Client: My target is the GrpE protein from the Microgenomates group: MAREVKKGKRDLELQLARALADYDNLVKRASKEREEVVLRATKGFVEDLLPVVDSLERAQEHLKDKGFEMALSSLGQVLRNHGVEEIAVSTGNKFDAGIHEAGAVVNGGKDGTIAGVLAKGYRWKDGTVLRPVKVQVYGEKPEKEDEIERELERGDYA

Here is my starting binder: MSEEEREDEQPLEFAEAFSSESEALFDLLEEILEERAKGDDDGDSGMSEEEARRMIEEIREAADEAAEAFRESYREAREGR

Co-folded model of the target and the binder:
């Protein structure tokens, strides 16, 4: 009788300890899964919004309106407040495939350096790249191909 | 009000903040384009009022679709765990 009561009490204590451990594991798992859901949802949303931002930036290039520029800066601040930053780029910097995408090759500068920006790039505050900066890069076009095209246009070939 | 409830609302707050700021931008853009279409500015932009309104509508649609897709995806992820 004393053995059965002691065994029953010990069984209940083991059940409680297991339940507490299971609860703690569930809380940790739920927190981690929630973080993953927030990140995935926010990433998808930002990726869908970047073309919208591009269109507004292009409109400002034509408008050159100071009031619109200030309002567009406020939109950029919303992105920054939620962890999305523009990737800084300067002409003359070396091309870096990790944060740049070459969209065109142009002549007249040091090979492999940035000649200009075609579209803005964005990254998370932790450094993860959302979209690389689309850039023009200095290099050389083949002269032979240009000569061949001109000769074809003139009809020198039969 | 637990911190967990506040964290669950942060993605929806982002979508709301973006929508609010972008709507202000769309309204301002429409006003500017209407003013310039009346020939009040130098006129070297060739965009007609109709083309401007069409462009604004397309941008609004893209923003609205992105916001709605986000809200649906977020809701589904919470329900499906």

How does it sit?

Consultant: The structures and binding effects here are all predictions; none of these binders has been made or tested. Two binder helices lie along a helical, largely hydrophobic face of the target. On the first, Phe14 and Phe18 cover the area around target Phe45, Leu49 and Leu79, while Leu25, Leu28, Leu29 and Ile32 gather around target Phe68. The second sets Ala63 against target Val52, and Phe70 against target Ala41 and Phe45. Each trial alters the template, meaning the best binder so far.

Client: Judge glutamine in place of Arg36 with lysine in place of Arg81. Does binding drop?

Consultant: No, predicted binding holds steady, so the template stays. Arg36 rests on target Leu63 and hydrogen-bonds to its backbone, whereas glutamine only grazes it, suggesting that bond is dispensable. Binder position 81, in the tail, has no lasting contact either way.

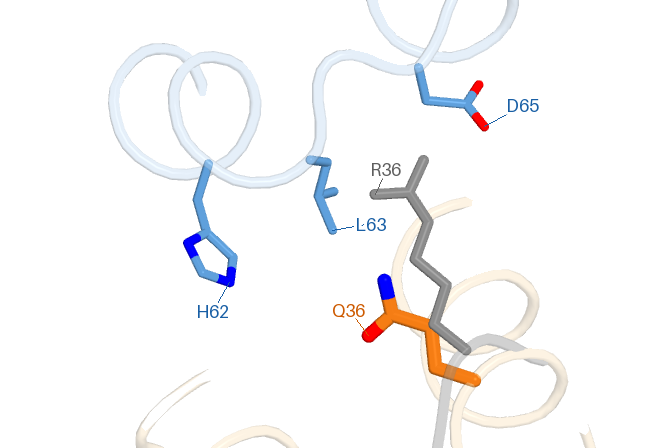
Glutamine in place of Arg36 near target His62, Leu63 and Asp65, with the old side chain gray, the new one orange and target residues blue. Only one of the repeated predictions is pictured each time, with dashes for its possible hydrogen bonds; the text follows the consensus of the predictions, so the two can differ.

Client: Would glutamine in place of both Glu4 and Ala62 bind less well than the template?

Consultant: No, it is predicted to bind better, and becomes the template. The contacts don't explain why: Gln4 gives up glutamate's contact with target Arg34, and Gln62 only brushes target Val52, as alanine does.

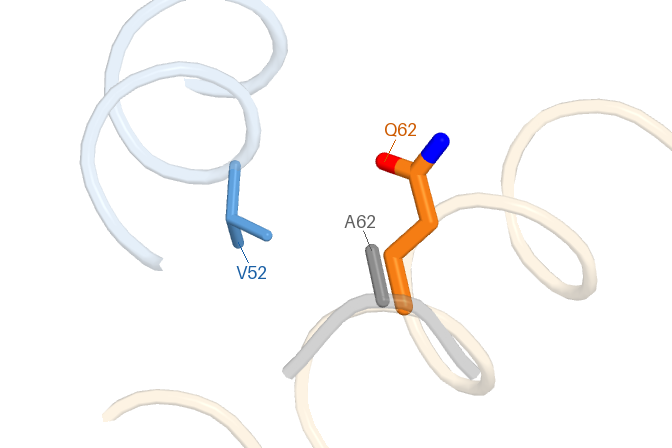
Glutamine in place of Ala62, beside target Val52.

Client: Can I order methionine in place of both Leu29 and Phe70 without losing binding?

Consultant: No, predicted binding falls sharply, with no reliable placement on the target. In the template, Leu29 meets target Leu63 and Phe68, and Phe70 meets target Ala41, Thr42 and Phe45. Flexible methionine may fill these spots less firmly, though either substitution could be responsible.

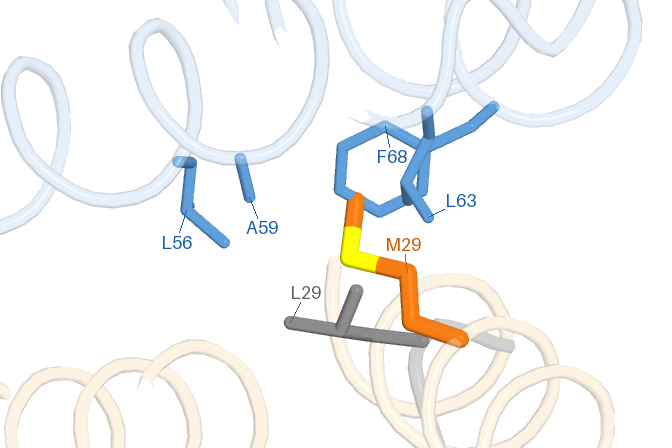
Methionine in place of Leu29, overlaid on the template's pose near target Leu56, Ala59, Leu63 and Phe68.

Client: Is the binder improved by methionine in place of Phe14, histidine in place of Ala66 and leucine in place of Phe70?

Consultant: It appears not; predicted binding worsens. The binder shifts, and Met14 merely skims target His82, where phenylalanine also reaches target Phe45, Val46, Val78 and Leu79. Leu70 slides off target Phe45 toward Val37 and Val38. His66 gains a hydrogen bond to target Asp48, which probably cannot offset the lost aromatic packing.

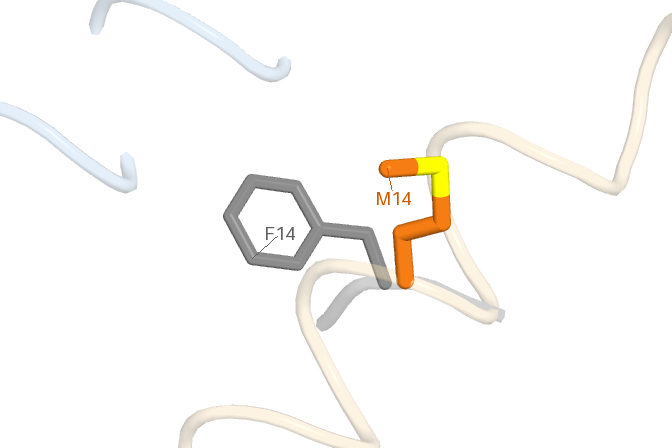
Methionine in place of Phe14, with the old binder overlaid on the new pose and no target residue near enough to draw.

Client: Does binding drop with aspartate in place of Glu7 and isoleucine in place of Phe70?

Consultant: Yes, steeply, in the prediction. Glu7 has no stable partner, while Asp7 sits near the similarly negative target Glu35. Ile70 keeps target Phe45 but loses Ala41 and Thr42. Repulsion and reduced coverage may both contribute.

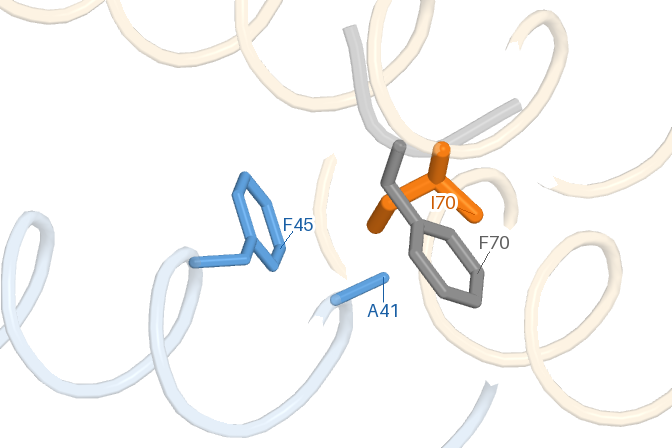
Isoleucine in place of Phe70 near target Ala41 and Phe45, with the old binder overlaid on the new pose.

Client: Would glutamate in place of Leu25 and aspartate in place of Ala63 bind less well?

Consultant: Yes, far less well by prediction, with no credible pose. Leu25 nestles among target Leu56, Phe68, Ala71, Leu72 and Leu75, and Ala63 faces target Val52. Burying a charge at either greasy site is probably costly.

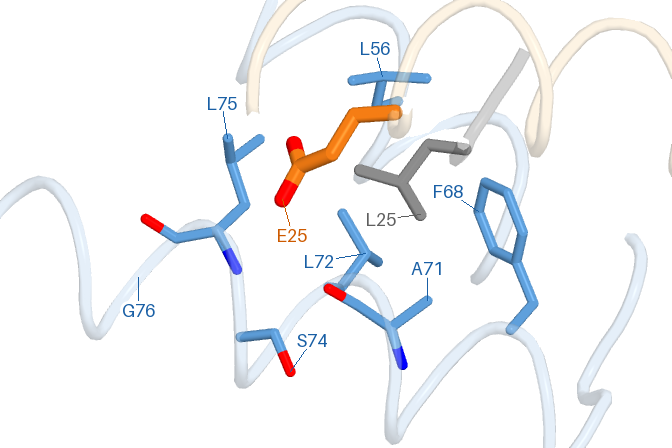
Glutamate in place of Leu25, overlaid on the template's pose near target Leu56, Phe68, Ala71, Leu72 and Leu75.

Client: Is it safe to order lysine in place of Ala15 and valine in place of Leu25?

Consultant: No, expect a large loss; the complex cannot be modelled with confidence. Ala15 lies against target Phe45, where a long, charged lysine may not fit. Valine is hydrophobic, but shorter than Leu25 and less suited to a helix.

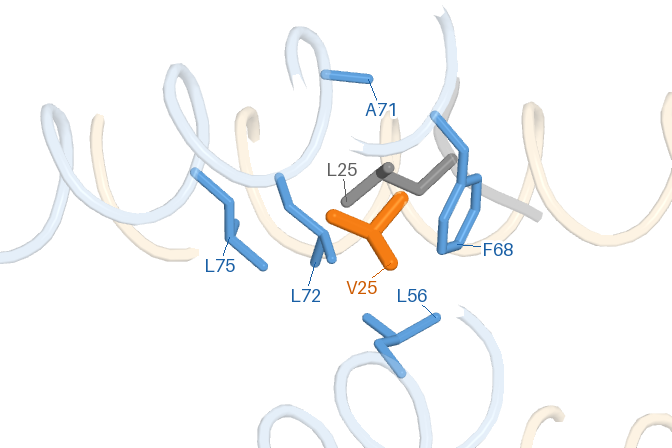
Valine in place of Leu25, overlaid on the template's pose near target Leu56, Phe68, Ala71, Leu72 and Leu75.

Client: Is the binder improved by tryptophan in place of Phe18 and arginine in place of both Leu25 and Ile59?

Consultant: It appears not; predicted binding is much worse, and the placement uncertain. Tryptophan may crowd Phe18's site among target Leu49, Val53, Leu75 and Leu79. The arginines bring charge to Leu25's hydrophobic pocket and to Ile59's contact with target Val52 and Ser55. Their effects can't be separated.

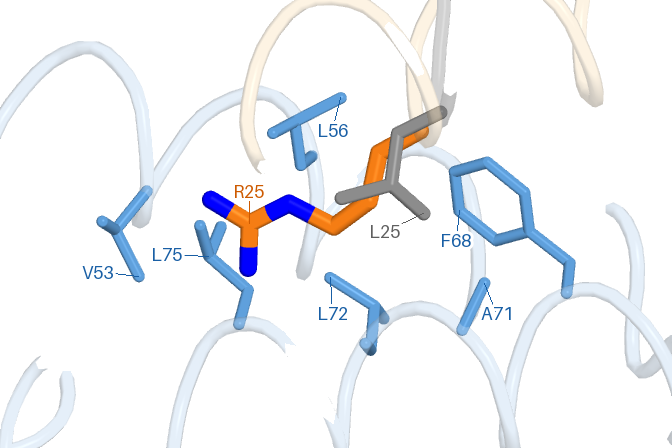
Arginine in place of Leu25, overlaid on the template's pose near target Val53, Leu56, Phe68, Leu72 and Leu75.

Client: Judge glutamate in place of Ala17 with alanine in place of Arg36. Does binding drop?

Consultant: No, it holds steady in the prediction, and the template stays. Glu17 keeps alanine's contact with target Val78 and adds a hydrogen bond to target His82, while Ala36 lets go of target Leu63. These could cancel, or both could matter little.

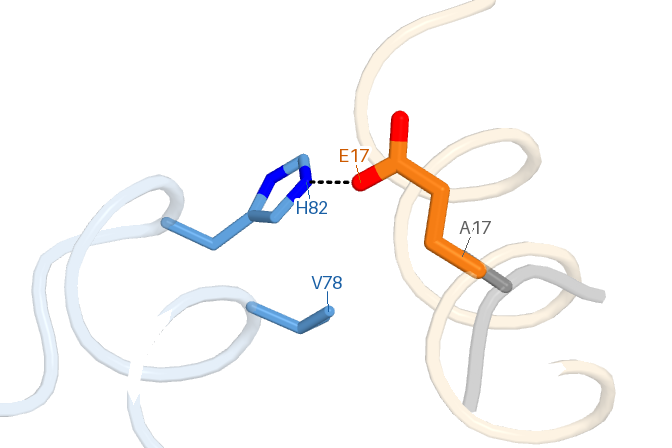
Glutamate in place of Ala17, beside target Val78 and His82.

Client: Would leucine in place of Asp8 and arginine in place of Gln10 bind less well?

Consultant: No, the pair is expected to bind better, and joins the template. Leu8 trades a salt bridge with target Arg34 for packing against it, and binder Gln4 now touches that arginine too. Arg10, like glutamine, only skims target His82. An exposed salt bridge may be worth less than nonpolar contact with arginine's long stem, though neither substitution is isolated.

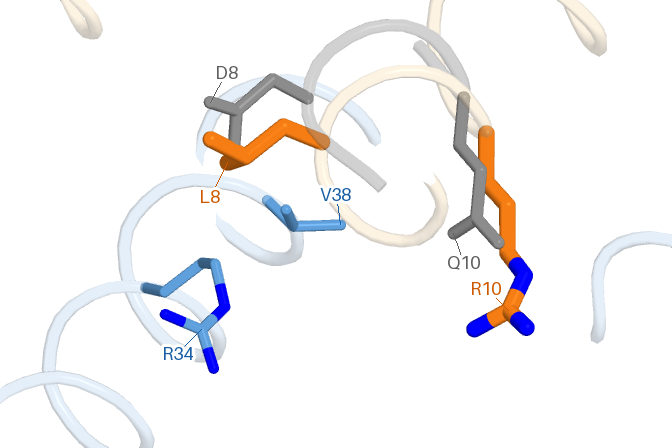
Leucine in place of Asp8 and arginine in place of Gln10, with target Arg34 and Val38.

Client: Can I order phenylalanine in place of Pro11, valine in place of Ala66 and arginine in place of Ala69 without worry?

Consultant: No, binding likely drops. Phe11 leaves proline's partner, target Val38, for Ala41, Thr42 and Phe45. Val66 adds target Phe45 and Leu49 to alanine's contact with Asp48, and position 69, previously free, forms a salt bridge with that aspartate. Yet Phe70 loses target Ala41 and Phe18 loses target Leu79, so the additions may displace existing packing.

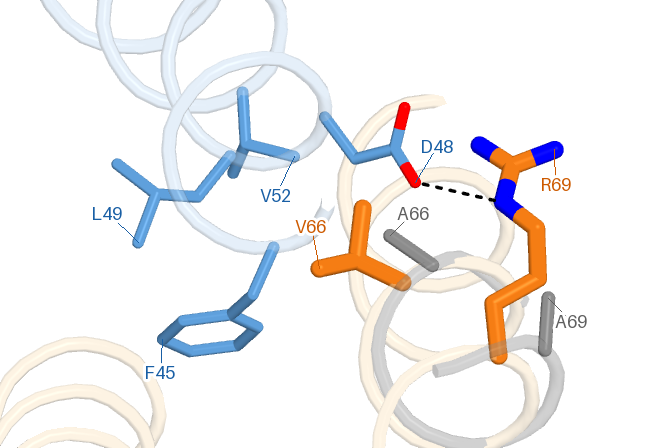
Valine in place of Ala66 and arginine in place of Ala69, near target Phe45, Asp48, Leu49 and Val52.

Client: Is the binder improved by glycine in place of Ala15 and valine in place of Ser22?

Consultant: It appears not; predicted binding worsens greatly. Without alanine's methyl group, Gly15 hardly reaches target Phe45, and glycine may also loosen the helix. Val22 grazes target Leu75 just as serine does, while binder Phe26 loses target Leu56.

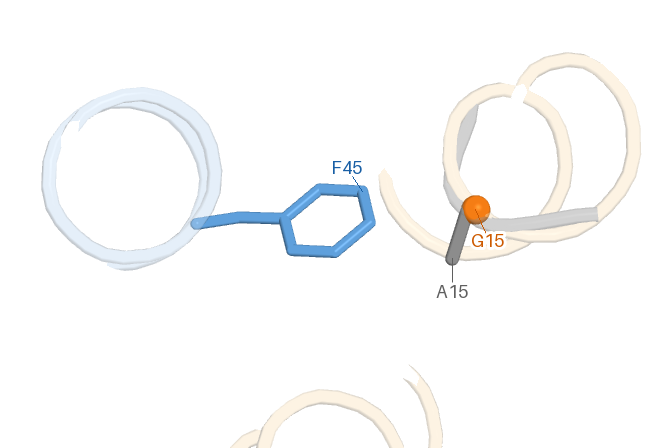
Glycine in place of Ala15, beside target Phe45.

Client: Does binding drop with valine in place of Ala52 and phenylalanine in place of Ala63?

Consultant: Yes, predicted binding drops. Binder position 52 goes from no contact to brushing target Leu63. Phe63 keeps target Val52 and adds Leu49, but Phe26 comes off target Leu56 and Gln4 off target Arg34. The ring may be too bulky for the gap.

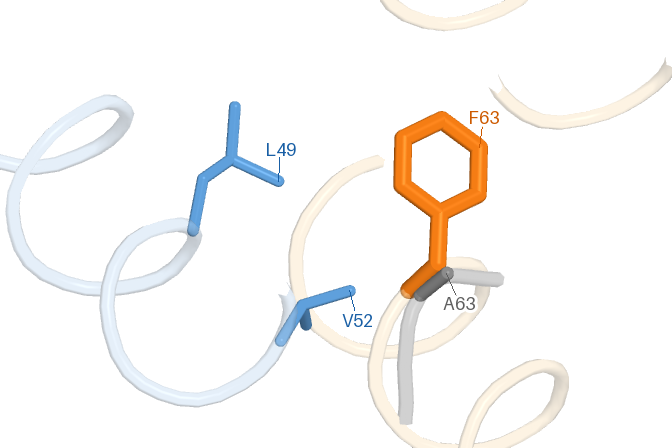
Phenylalanine in place of Ala63, beside target Leu49 and Val52.

Client: Would leucine in place of Glu7, threonine in place of Ser45 and alanine in place of Gly80 bind less well?

Consultant: No, about as well by prediction, so the template is unchanged. In this template Glu7 sits near the negative target Glu35; leucine instead reaches target Thr42 and Trp124, for no apparent net gain. The other substitutions lie in binder loops and make no lasting contact.

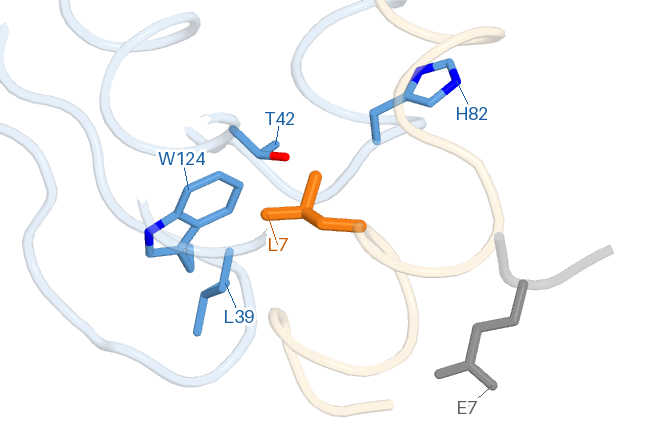
Leucine in place of Glu7 near target Leu39, Thr42, His82 and Trp124, with the old binder overlaid on the new pose.

Client: Can I order phenylalanine in place of Leu29, threonine in place of Ser45 and valine in place of Ala66 without losing binding?

Consultant: Yes, binding should improve, and this becomes the template. Phe29 keeps leucine's partners, target Leu63 and Phe68, and Thr45 just reaches target His62. Val66 extends from target Asp48 to Phe45 and Leu49, while binder Arg10 gains a hydrogen bond to the backbone of target Asn81. Fuller hydrophobic packing may help, but Val66 also appears in an earlier weaker variant, so the credit belongs to the combination.

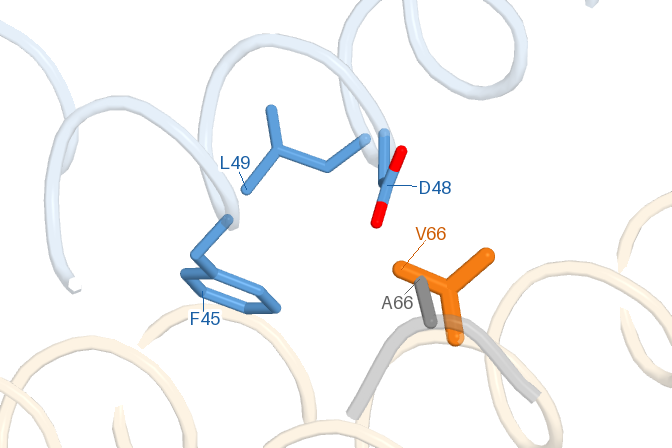
Valine in place of Ala66, beside target Phe45, Asp48 and Leu49.

Client: Is the binder improved by phenylalanine in place of both Pro11 and Met55?

Consultant: It appears not; predicted binding is about the same. Phe11 swaps target Val38 for Thr42, Val46 and Trp124, and Phe55 adds target Arg58 to methionine's contact with Ala59. However, Leu8 leaves target Arg34 and Arg10 loses its hydrogen bond, perhaps cancelling the gains.

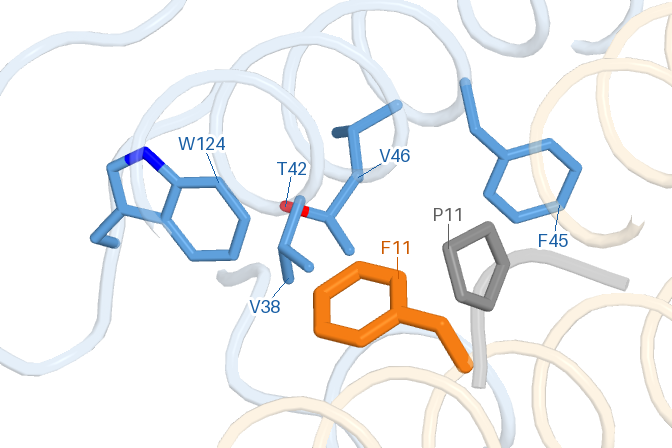
Phenylalanine in place of Pro11, near target Val38, Thr42, Phe45, Val46 and Trp124.

Client: Which design comes out best?

Consultant: The one carrying Gln4, Leu8, Arg10, Phe29, Thr45, Gln62 and Val66. It is predicted to bind far better than the start, with a confidently modelled interface: MSEQERELERPLEFAEAFSSESEALFDLFEEILEERAKGDDDGDTGMSEEEARRMIEEIREQADEVAEAFRESYREAREGR

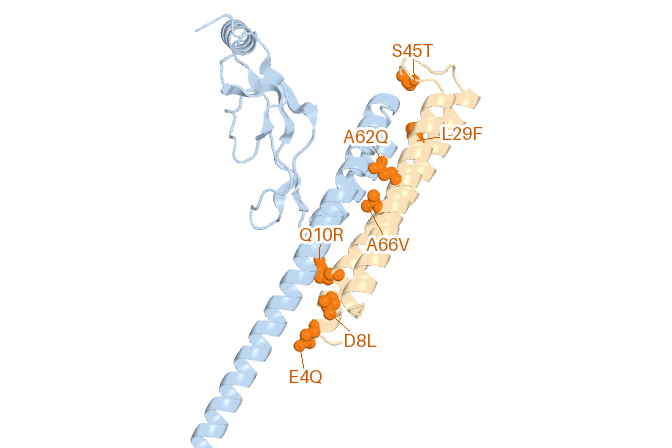
The final complex, with the target pale blue, the binder pale orange and side chains that differ from the start as orange spheres.

Client: What does this target want from a binder?

Consultant: The predictions favor a fitted hydrophobic surface. Keep phenylalanine at binder positions 14, 18 and 70 around target Phe45, leucine at 25 in the pocket by target Phe68, and small alanines at 15 and 63. Every variant altering those fares worse, though always with other substitutions present. Phenylalanine at 29, valine at 66 and leucine at 8 belong to favorable combinations, while Arg36 seems replaceable. Avoid charge in the hydrophobic patches, shrinking the large anchors, and bulk where the fit is already close. Added contacts or salt bridges do not by themselves bring better predicted binding.